# Tuning a nanobody against a Planctomycetota protein

The starting design is a nanobody that adopts no reliable position on its target, a carboxypeptidase regulatory-like domain-containing protein from Planctomycetota.

Target: MWPVVLCGLLLAAMSGCGQAPAGDAPDGKLVSVKGQALFLDKPIPKATVTFHPLAVADNKAKTPFAVVKEDGTFLLTTYRPEDGAPAGEYSVTVSWFKPAKGTSADDGIGEELLPAKYQRPESSGLKVTVKADSSEAVVLKLTR

Starting nanobody: EVQLVESGGGLVQAGGSLRLSCVASGITIGFNMMAWYRQPPGNERDWVATIAGINTNYADSVKGRFTVSRDNAKNTLYLQMNSLEPEDTATYYCWDDFNKIWGQGTLVTVSS

This is the structural model for those sequences.
């Protein structure tokens, strides 16, 4: 009995998106980074997680990001979807917008559902180290 | 019944501009992680740009010339392409990473 879910994940991985490393990661090797984001111990699906490099040498530094899945897990993206992040130290921000109803067509941005401190690198209190040789799972437990 | 349909491709002279559209049906794109890819004739599909929430990233070859955006009311992803070069000639595809689906592609030809 082959799990169809695993075949679906393999098909996504084999669709050519992010599977063949290409030369558009100029600053070095990307490390696969998976994590989980929770607010008050519950998943925050569709929240955006952003990793702000602490050691910025110049304006070429990229800001890895992810969209939280339904089960609260996420995989970081720097260039291609879910291709990981450079090794380094990061301050993490999280935004979780309520879908706006009846608002402008442009961005569809609604109300922020998380405490304001989580949207600024200097106030979030969320720090993560991405190691070059391996990446431990990142757990972001957000509170009031 | 879930699909992404690209449009807006065509023939354009070098230095010109085009705006590609990717209309989603059967799903709501919302703040999904989505991307544009392109496949030059006789080559593999290359990454162009990614958008997730308000975050965007671009391939170095298009940075400063291309802009990815979306209009959630129209359930549409856009790629604004300026200062086009012959090397930008390709079939352009949109990708919804949340639902793991590709569009059908739209051909862009840039003549010198």
């Amino acid at each position: 009995m082959w799990p169809v879910v695993l075949c679906g994940l393999l098909l996504a991985a084999m669709s050519g998106c992010g599977q063949a490393p290409a030369g558009d990661a100029p600053d070095g090797k990307l490390v696969s980074v998976k994590g989980q984001a929770l607010f008050l111990d519950k998943p925050i699906p569709k929240a955006t997680v952003t990793f702000h490099p602490l050691a910025v040498a110049d304006n070429k530094a990229k800001t890895p990001f992810a969209v939280v899945k339904e089960d609260g897990t996420f995989l970081l993206t720097t260039y291609r979807p879910e291709d990981g992040a450079p090794a380094g130290e990061y301050s993490v921000t999280v935004s979780w917008f309520k879908p706006a109803k009846g608002t402008s067509a442009d961005d569809g941005i609604g109300e922020e559902l998380l405490p304001a401190k989580y949207q600024r690198p200097e106030s979030s209190g969320l720090k993560v180290t991405v190691k070059a040789d391996s990446s431990e799972a990142v757990v972001l437990k957000l509170t009031r | 019944e879930v699909q992404l349909v690209e449009s807006g491709g065509g023939l354009v002279q070098a230095g010109g501009s085009l705006r590609l559209s990717c209309v989603a049906s059967g799903i709501t794109i919302g703040f999904n992680m989505m991307a544009w890819y392109r496949q030059p004739p006789g080559n593999e599909r290359d990454w162009v740009a990614t958008i997730a929430g308000i975050n965007t990233n671009y391939a170095d070859s298009v940075k400063g010339r291309f802009t990815v955006s979306r209009d959630n009311a129209k359930n549409t992803l856009y790629l604004q392409m300026n200062s086009l070069e012959p090397e930008d000639t390709a079939t352009y595809y949109c990708w919804d990473d949340f639902n793991k689906i590709w569009g059908q592609g739209t051909l862009v030809t840039v003549s010198s």

All structures and binding outcomes here are computed, not measured. Each round mutates the baseline, the best design so far, and is compared with it. Numbering is sequential along each chain, and residues are the nanobody's unless assigned to the target.

## Round 1: serine in place of Met33, arginine in place of Asn55

Neither Met33 in CDR1 nor Asn55 in CDR2 has a defined partner. What do a small hydroxyl and a positive charge bring?

Prediction: The variant ranks lower. It also lacks a settled pose, so contacts cannot explain the drop.

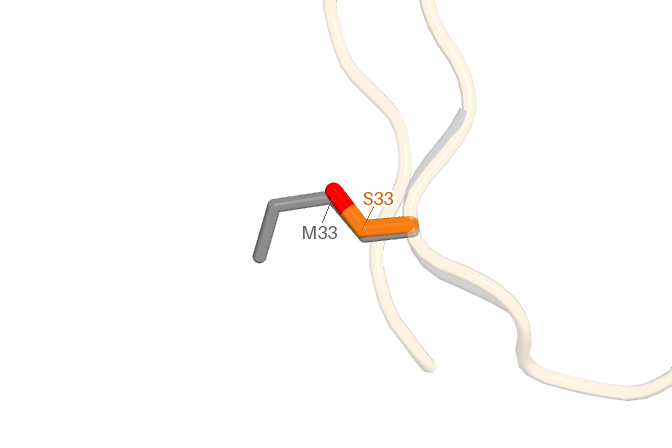
Serine in place of Met33, with the old binder overlaid on the new pose: old side chains are gray, new ones orange and target residues blue, though none is close enough to appear here. Dashes in these pictures mark polar contacts in a single prediction; only those that persist from model to model count as bonds in the text.

## Round 2: arginine in place of Gly30, glutamine in place of Met33

Both CDR1 positions lack known contacts. How does the loop fare with long polar side chains?

Prediction: The pair is advantageous and becomes the baseline. A pose emerges, with Arg30 hydrogen-bonding to the backbone of target Gly108, and Gln33 to target Thr77. Either bond may help locate the loop.

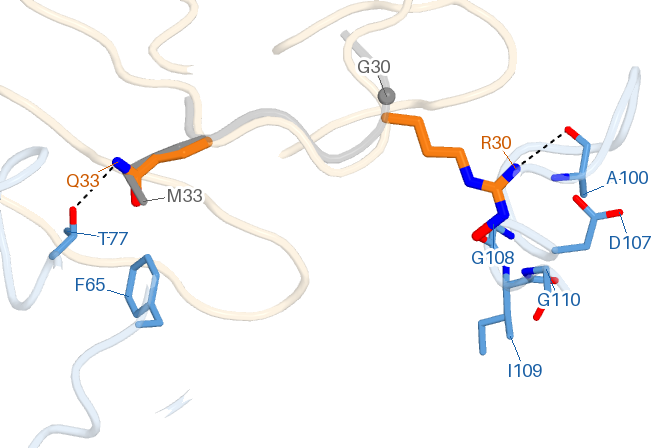
Arginine in place of Gly30 and glutamine in place of Met33, near target Phe65, Thr77 and Gly108.

## Round 3: tyrosine in place of Trp95, proline in place of Asp97

In CDR3, Trp95 grazes target Pro81, while Asp97 rests against the like-charged target Glu82. What follows from shrinking the aromatic and removing the acid?

Prediction: These mutations are damaging. The pose becomes uncertain, perhaps because proline constrains the backbone, though tyrosine could also be responsible.

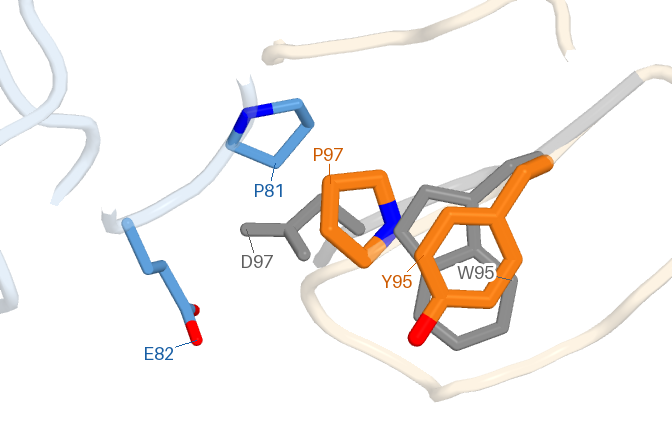
Tyrosine in place of Trp95 and proline in place of Asp97, overlaid on the earlier pose beside target Pro81 and Glu82.

## Round 4: tyrosine in place of Phe31, aspartate in place of Asn32 and Lys100

Phe31 lies against target Phe97, and Asn32 hydrogen-bonds to target Lys46. Lys100 in CDR3 pairs with target Glu82 but sits near target Lys69. How does a more acidic nanobody compare?

Prediction: It ranks higher, and all three mutations carry forward. Tyr31 keeps the aromatic contact, Asp32 forms a salt bridge with target Lys46, and Asp100 has no lasting partner. As the pose shifts, Asp97 pairs with target Lys69 and Phe98 meets target Pro45, while Asn55 leaves target Phe65. Better charge matching around the two lysines is a plausible reason.

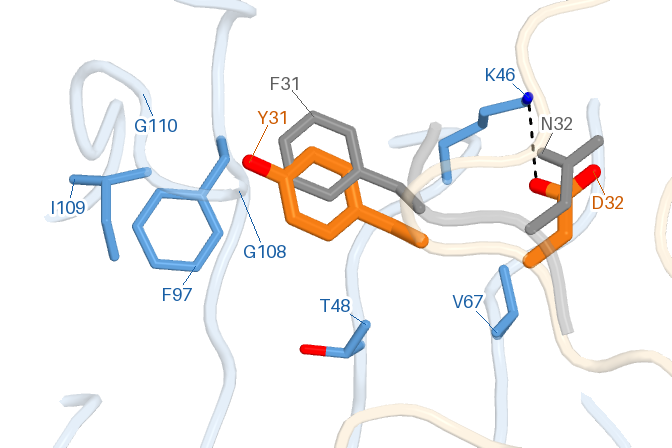
Tyrosine in place of Phe31 and aspartate in place of Asn32, near target Lys46 and Phe97.

## Round 5: leucine in place of Tyr31 and Asn57

Tyr31 touches target Phe97. Asn57 in CDR2 hydrogen-bonds to target Lys62 and the backbone of target Thr78, and leans on target Tyr79. What happens with hydrocarbon side chains at both sites?

Prediction: The mutations are strongly advantageous, giving a new baseline. The nanobody repositions, setting Leu31 against target Lys46 and both Leu57 and Asn55 against target Phe65. Gln33 trades target Thr77 for target Val67, and Trp47 leaves target Tyr79. Nonpolar packing seems to outweigh the lost hydrogen bonds, although neither leucine can be credited alone.

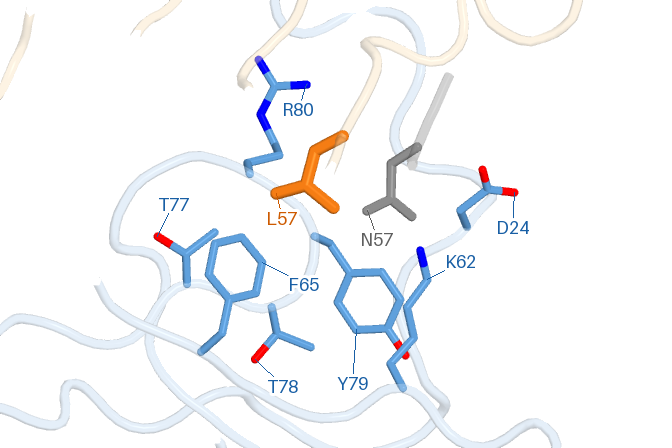
Leucine in place of Asn57, among target Lys62, Phe65, Thr78 and Tyr79.

## Round 6: valine in place of Ile51, lysine in place of Gly53, glutamate in place of Asp97

Ile51 and Gly53 in CDR2 have no steady partners, and Asp97 lies near target Glu82. What is the effect of resizing all three?

Prediction: The design ranks far lower. No dependable pose remains. CDR2 may need glycine's flexibility, or the longer acid may approach target Glu82 too closely.

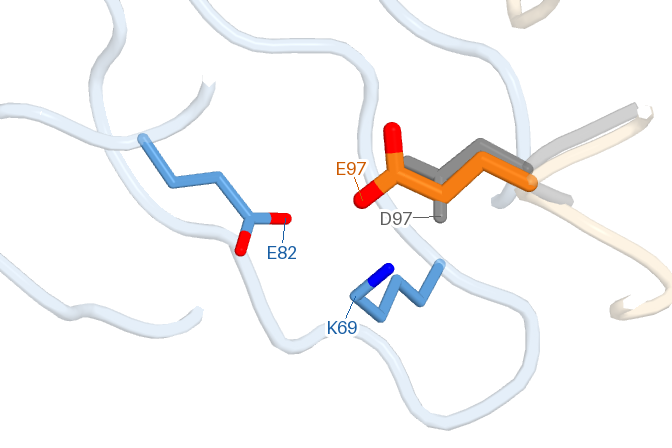
Glutamate in place of Asp97, overlaid on the earlier pose with target Lys69 and Glu82.

## Round 7: valine in place of Leu57, alanine in place of Phe98

Leu57 rests on target Phe65, while Phe98 in CDR3 spans target Pro45, Lys46, Lys69 and Glu70. How do smaller side chains do?

Prediction: Trimming them is damaging. In a shifted pose, Val57 touches target Phe65 and Tyr79, and Gln33 regains target Thr77. However, Ala98 holds nothing steadily, and Lys63 loses its salt bridge to target Asp24. The missing aromatic ring is a likely cost.

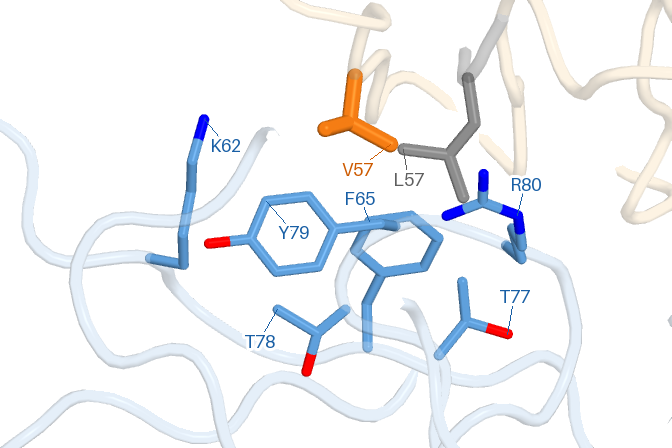
Valine in place of Leu57, near target Phe65 and Tyr79.

## Round 8: isoleucine in place of Leu31, glutamate in place of Asp32

Both residues engage target Lys46, one by packing and one by charge. Does shape matter when the chemistry is kept?

Prediction: The variant ranks much lower. Glu32 keeps the salt bridge, but the pose moves, Ile31 only brushes the lysine, and Phe98 slips off target Lys69. The fit apparently depends on branching, length or both.

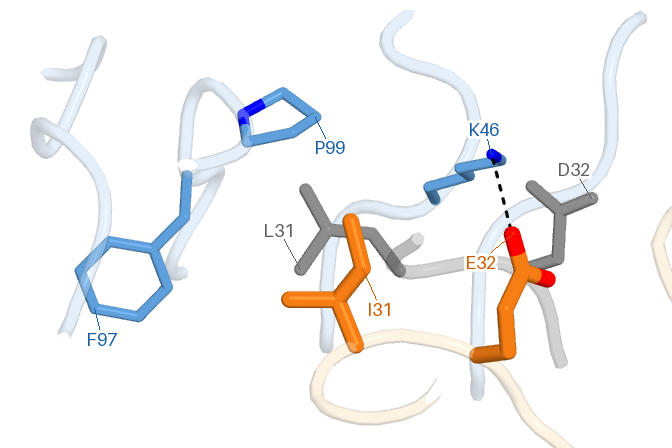
Isoleucine in place of Leu31 and glutamate in place of Asp32, near target Lys46, Phe97 and Pro99.

## Round 9: tryptophan in place of Arg30, phenylalanine in place of Leu57

Arg30 now skims target Lys46 and target stretches Phe97–Ala100 and Gly108–Gly110. Leu57 contacts target Phe65. What do aromatic rings do here?

Prediction: They are severely damaging. The model cannot place the nanobody with confidence, possibly because one or both rings are too bulky.

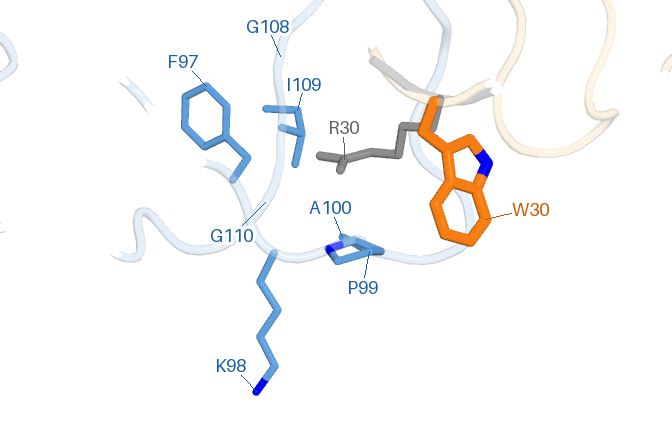
Tryptophan in place of Arg30, overlaid on the earlier pose near target Phe97–Ala100 and Gly108–Gly110.

## Round 10: lysine in place of Thr50, leucine in place of Gly53

In CDR2, Thr50 lightly touches target Pro81, and Gly53 has no regular contact. How are longer side chains received?

Prediction: The result ranks far below the baseline. The pose is lost, as with the earlier replacement of Gly53. That suggests a structural role for glycine, though neither round isolates it.

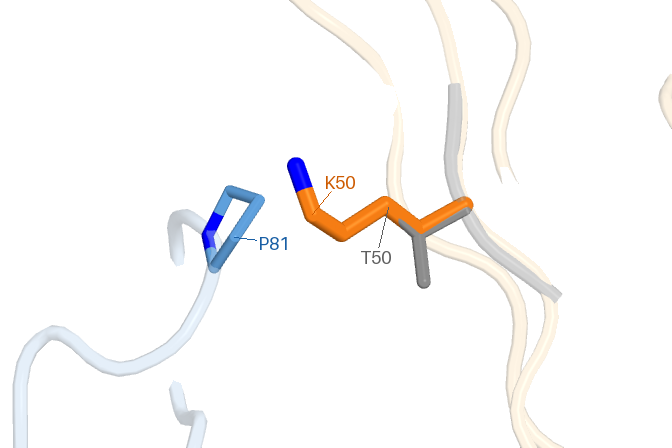
Lysine in place of Thr50, overlaid on the earlier pose beside target Pro81.

## Round 11: threonine in place of Arg30, asparagine in place of Asp97

Arg30 makes only glancing contacts, and Asp97 neighbors the acidic target Glu82. What comes of neutralizing both?

Prediction: The pair is tolerated, ranking about level, so the baseline stays. The pose shifts, Thr30 grazes target Lys46, Gly108 and Ile109, and Asn97 hydrogen-bonds to target Glu82. Either these charges matter little or the effects cancel.

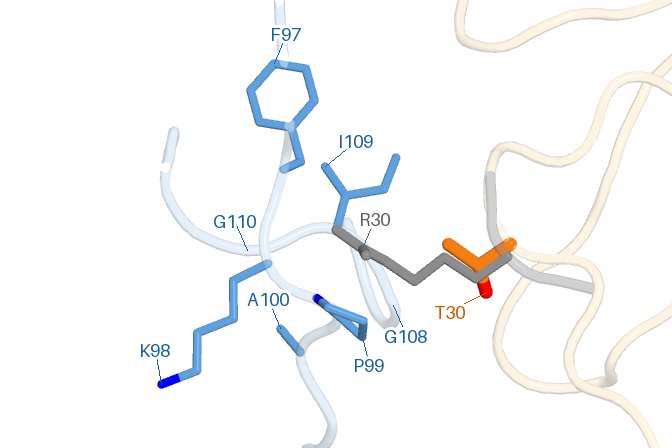
Threonine in place of Arg30, near target Gly108 and Ile109.

## Round 12: tyrosine in place of Leu31 and Phe98, leucine in place of Ala52

Leu31 meets target Lys46, Ala52 in CDR2 meets target Phe65, and Phe98 covers target Pro45, Lys46, Lys69 and Glu70. How does enlarging all three work out?

Prediction: The combination is highly damaging. No clear pose survives. Crowding is possible at any of these sites, since each already touches the target.

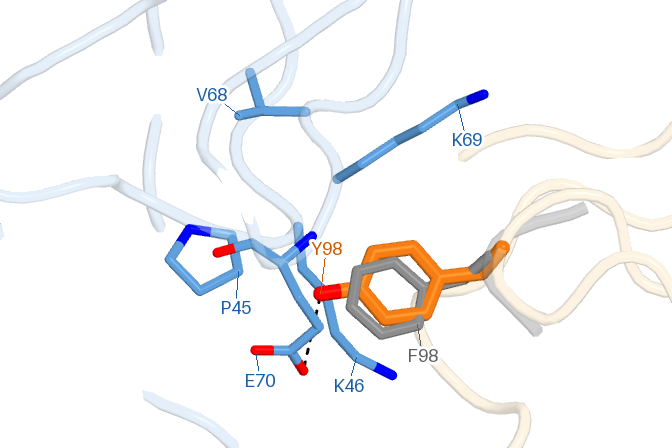
Tyrosine in place of Phe98, near target Pro45, Lys46, Lys69 and Glu70.

## Round 13: glutamate in place of Arg30, leucine in place of Ile51

Arg30 brushes a surface that includes target Lys46 and Lys98, while Ile51 has no stable contact. What do a charge reversal and different branching yield?

Prediction: This design ranks higher and takes over as the baseline. Glu30 merely grazes target Ala100 and Leu51 still has no partner, but a shift brings Leu31 onto target Pro99. The mutated residues' contacts do not explain the gain, though less positive charge near the target's lysines may help.

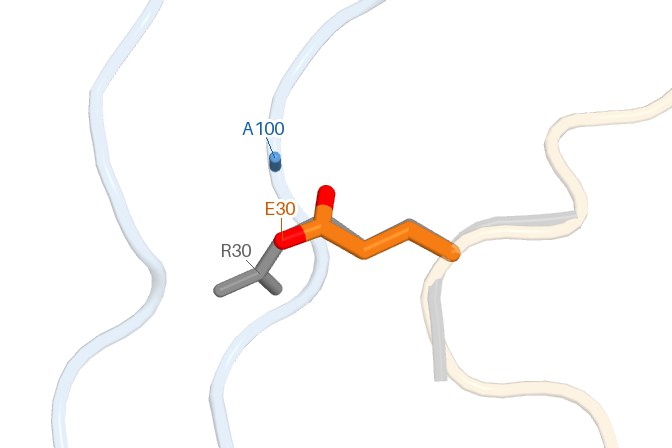
Glutamate in place of Arg30 beside target Ala100, with the old binder overlaid on the new pose.

## Round 14: isoleucine in place of Asp32, tyrosine in place of Phe98

Asp32 forms a salt bridge with target Lys46, which also belongs to the patch under Phe98. What if one loses its charge and the other gains a hydroxyl?

Prediction: The ranking falls sharply. The nanobody has no reliable placement. Isoleucine cannot form the salt bridge, and the hydroxyl may fit poorly.

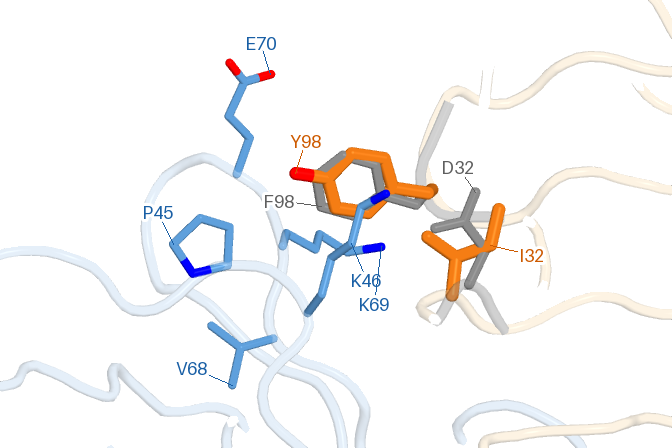
Isoleucine in place of Asp32 and tyrosine in place of Phe98, overlaid on the earlier pose near target Pro45, Lys46 and Lys69.

## Round 15: asparagine in place of Leu57, tryptophan in place of Phe98

Leu57 now lies against target Lys62 and Phe65, and Phe98 keeps its patch around target Pro45. How do the original amide and a larger ring compare?

Prediction: Together they are very damaging. The pose is again unresolved, perhaps through lost nonpolar packing at position 57 or crowding at 98.

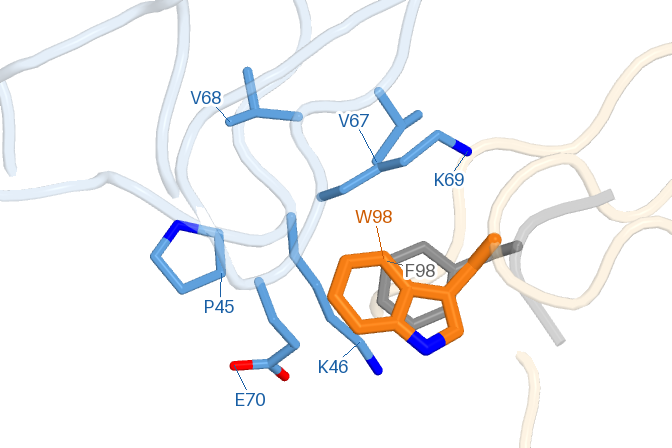
Tryptophan in place of Phe98, near target Pro45, Lys46, Lys69 and Glu70.

## The final design and what the target wants

The best design comes from round 13 and ranks far above the start, with a confidently predicted interface. Its mutated positions are Glu30, Leu31, Asp32, Gln33, Leu51, Leu57 and Asp100.

Final nanobody: EVQLVESGGGLVQAGGSLRLSCVASGITIELDQMAWYRQPPGNERDWVATLAGINTLYADSVKGRFTVSRDNAKNTLYLQMNSLEPEDTATYYCWDDFNDIWGQGTLVTVSS

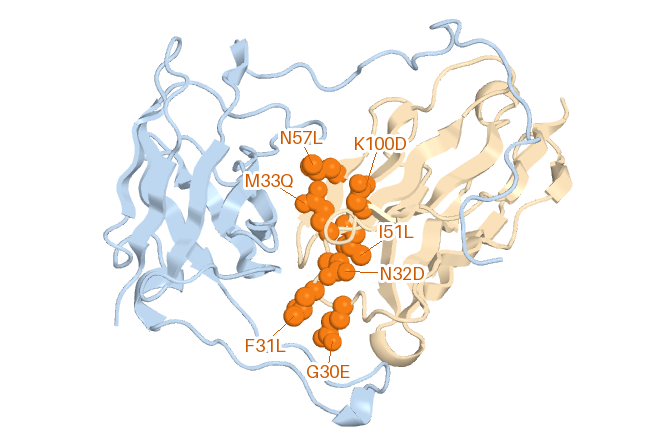
The final complex, with the target pale blue, the nanobody pale orange and side chains that differ from the start as orange spheres.

The predictions favor a close fit around target Lys46, with leucine at 31, a short acid at 32 and phenylalanine at 98. Leu31 also reaches target Phe97 and Pro99, while Phe98 extends to target Pro45, Lys69 and Glu70. A second patch centers on target Phe65, met by small Ala52, Asn55 and nonpolar Leu57, with Gln33 on nearby target Val67.

Asp97 pairs with target Lys69, although a variant with asparagine there is tolerated. In the framework, Trp47 rests on target Arg80 and Pro81, Asp60 pairs with target Arg80, and Lys63 with target Asp24. The favored design also has acids rather than bases at 30 and 100.

The predictions argue against replacing Gly53 or Phe98, reshaping the Leu31–Asp32 pair, or adding bulk against target Phe65. Because the mutations come in groups, these preferences rest on combinations rather than on single residues.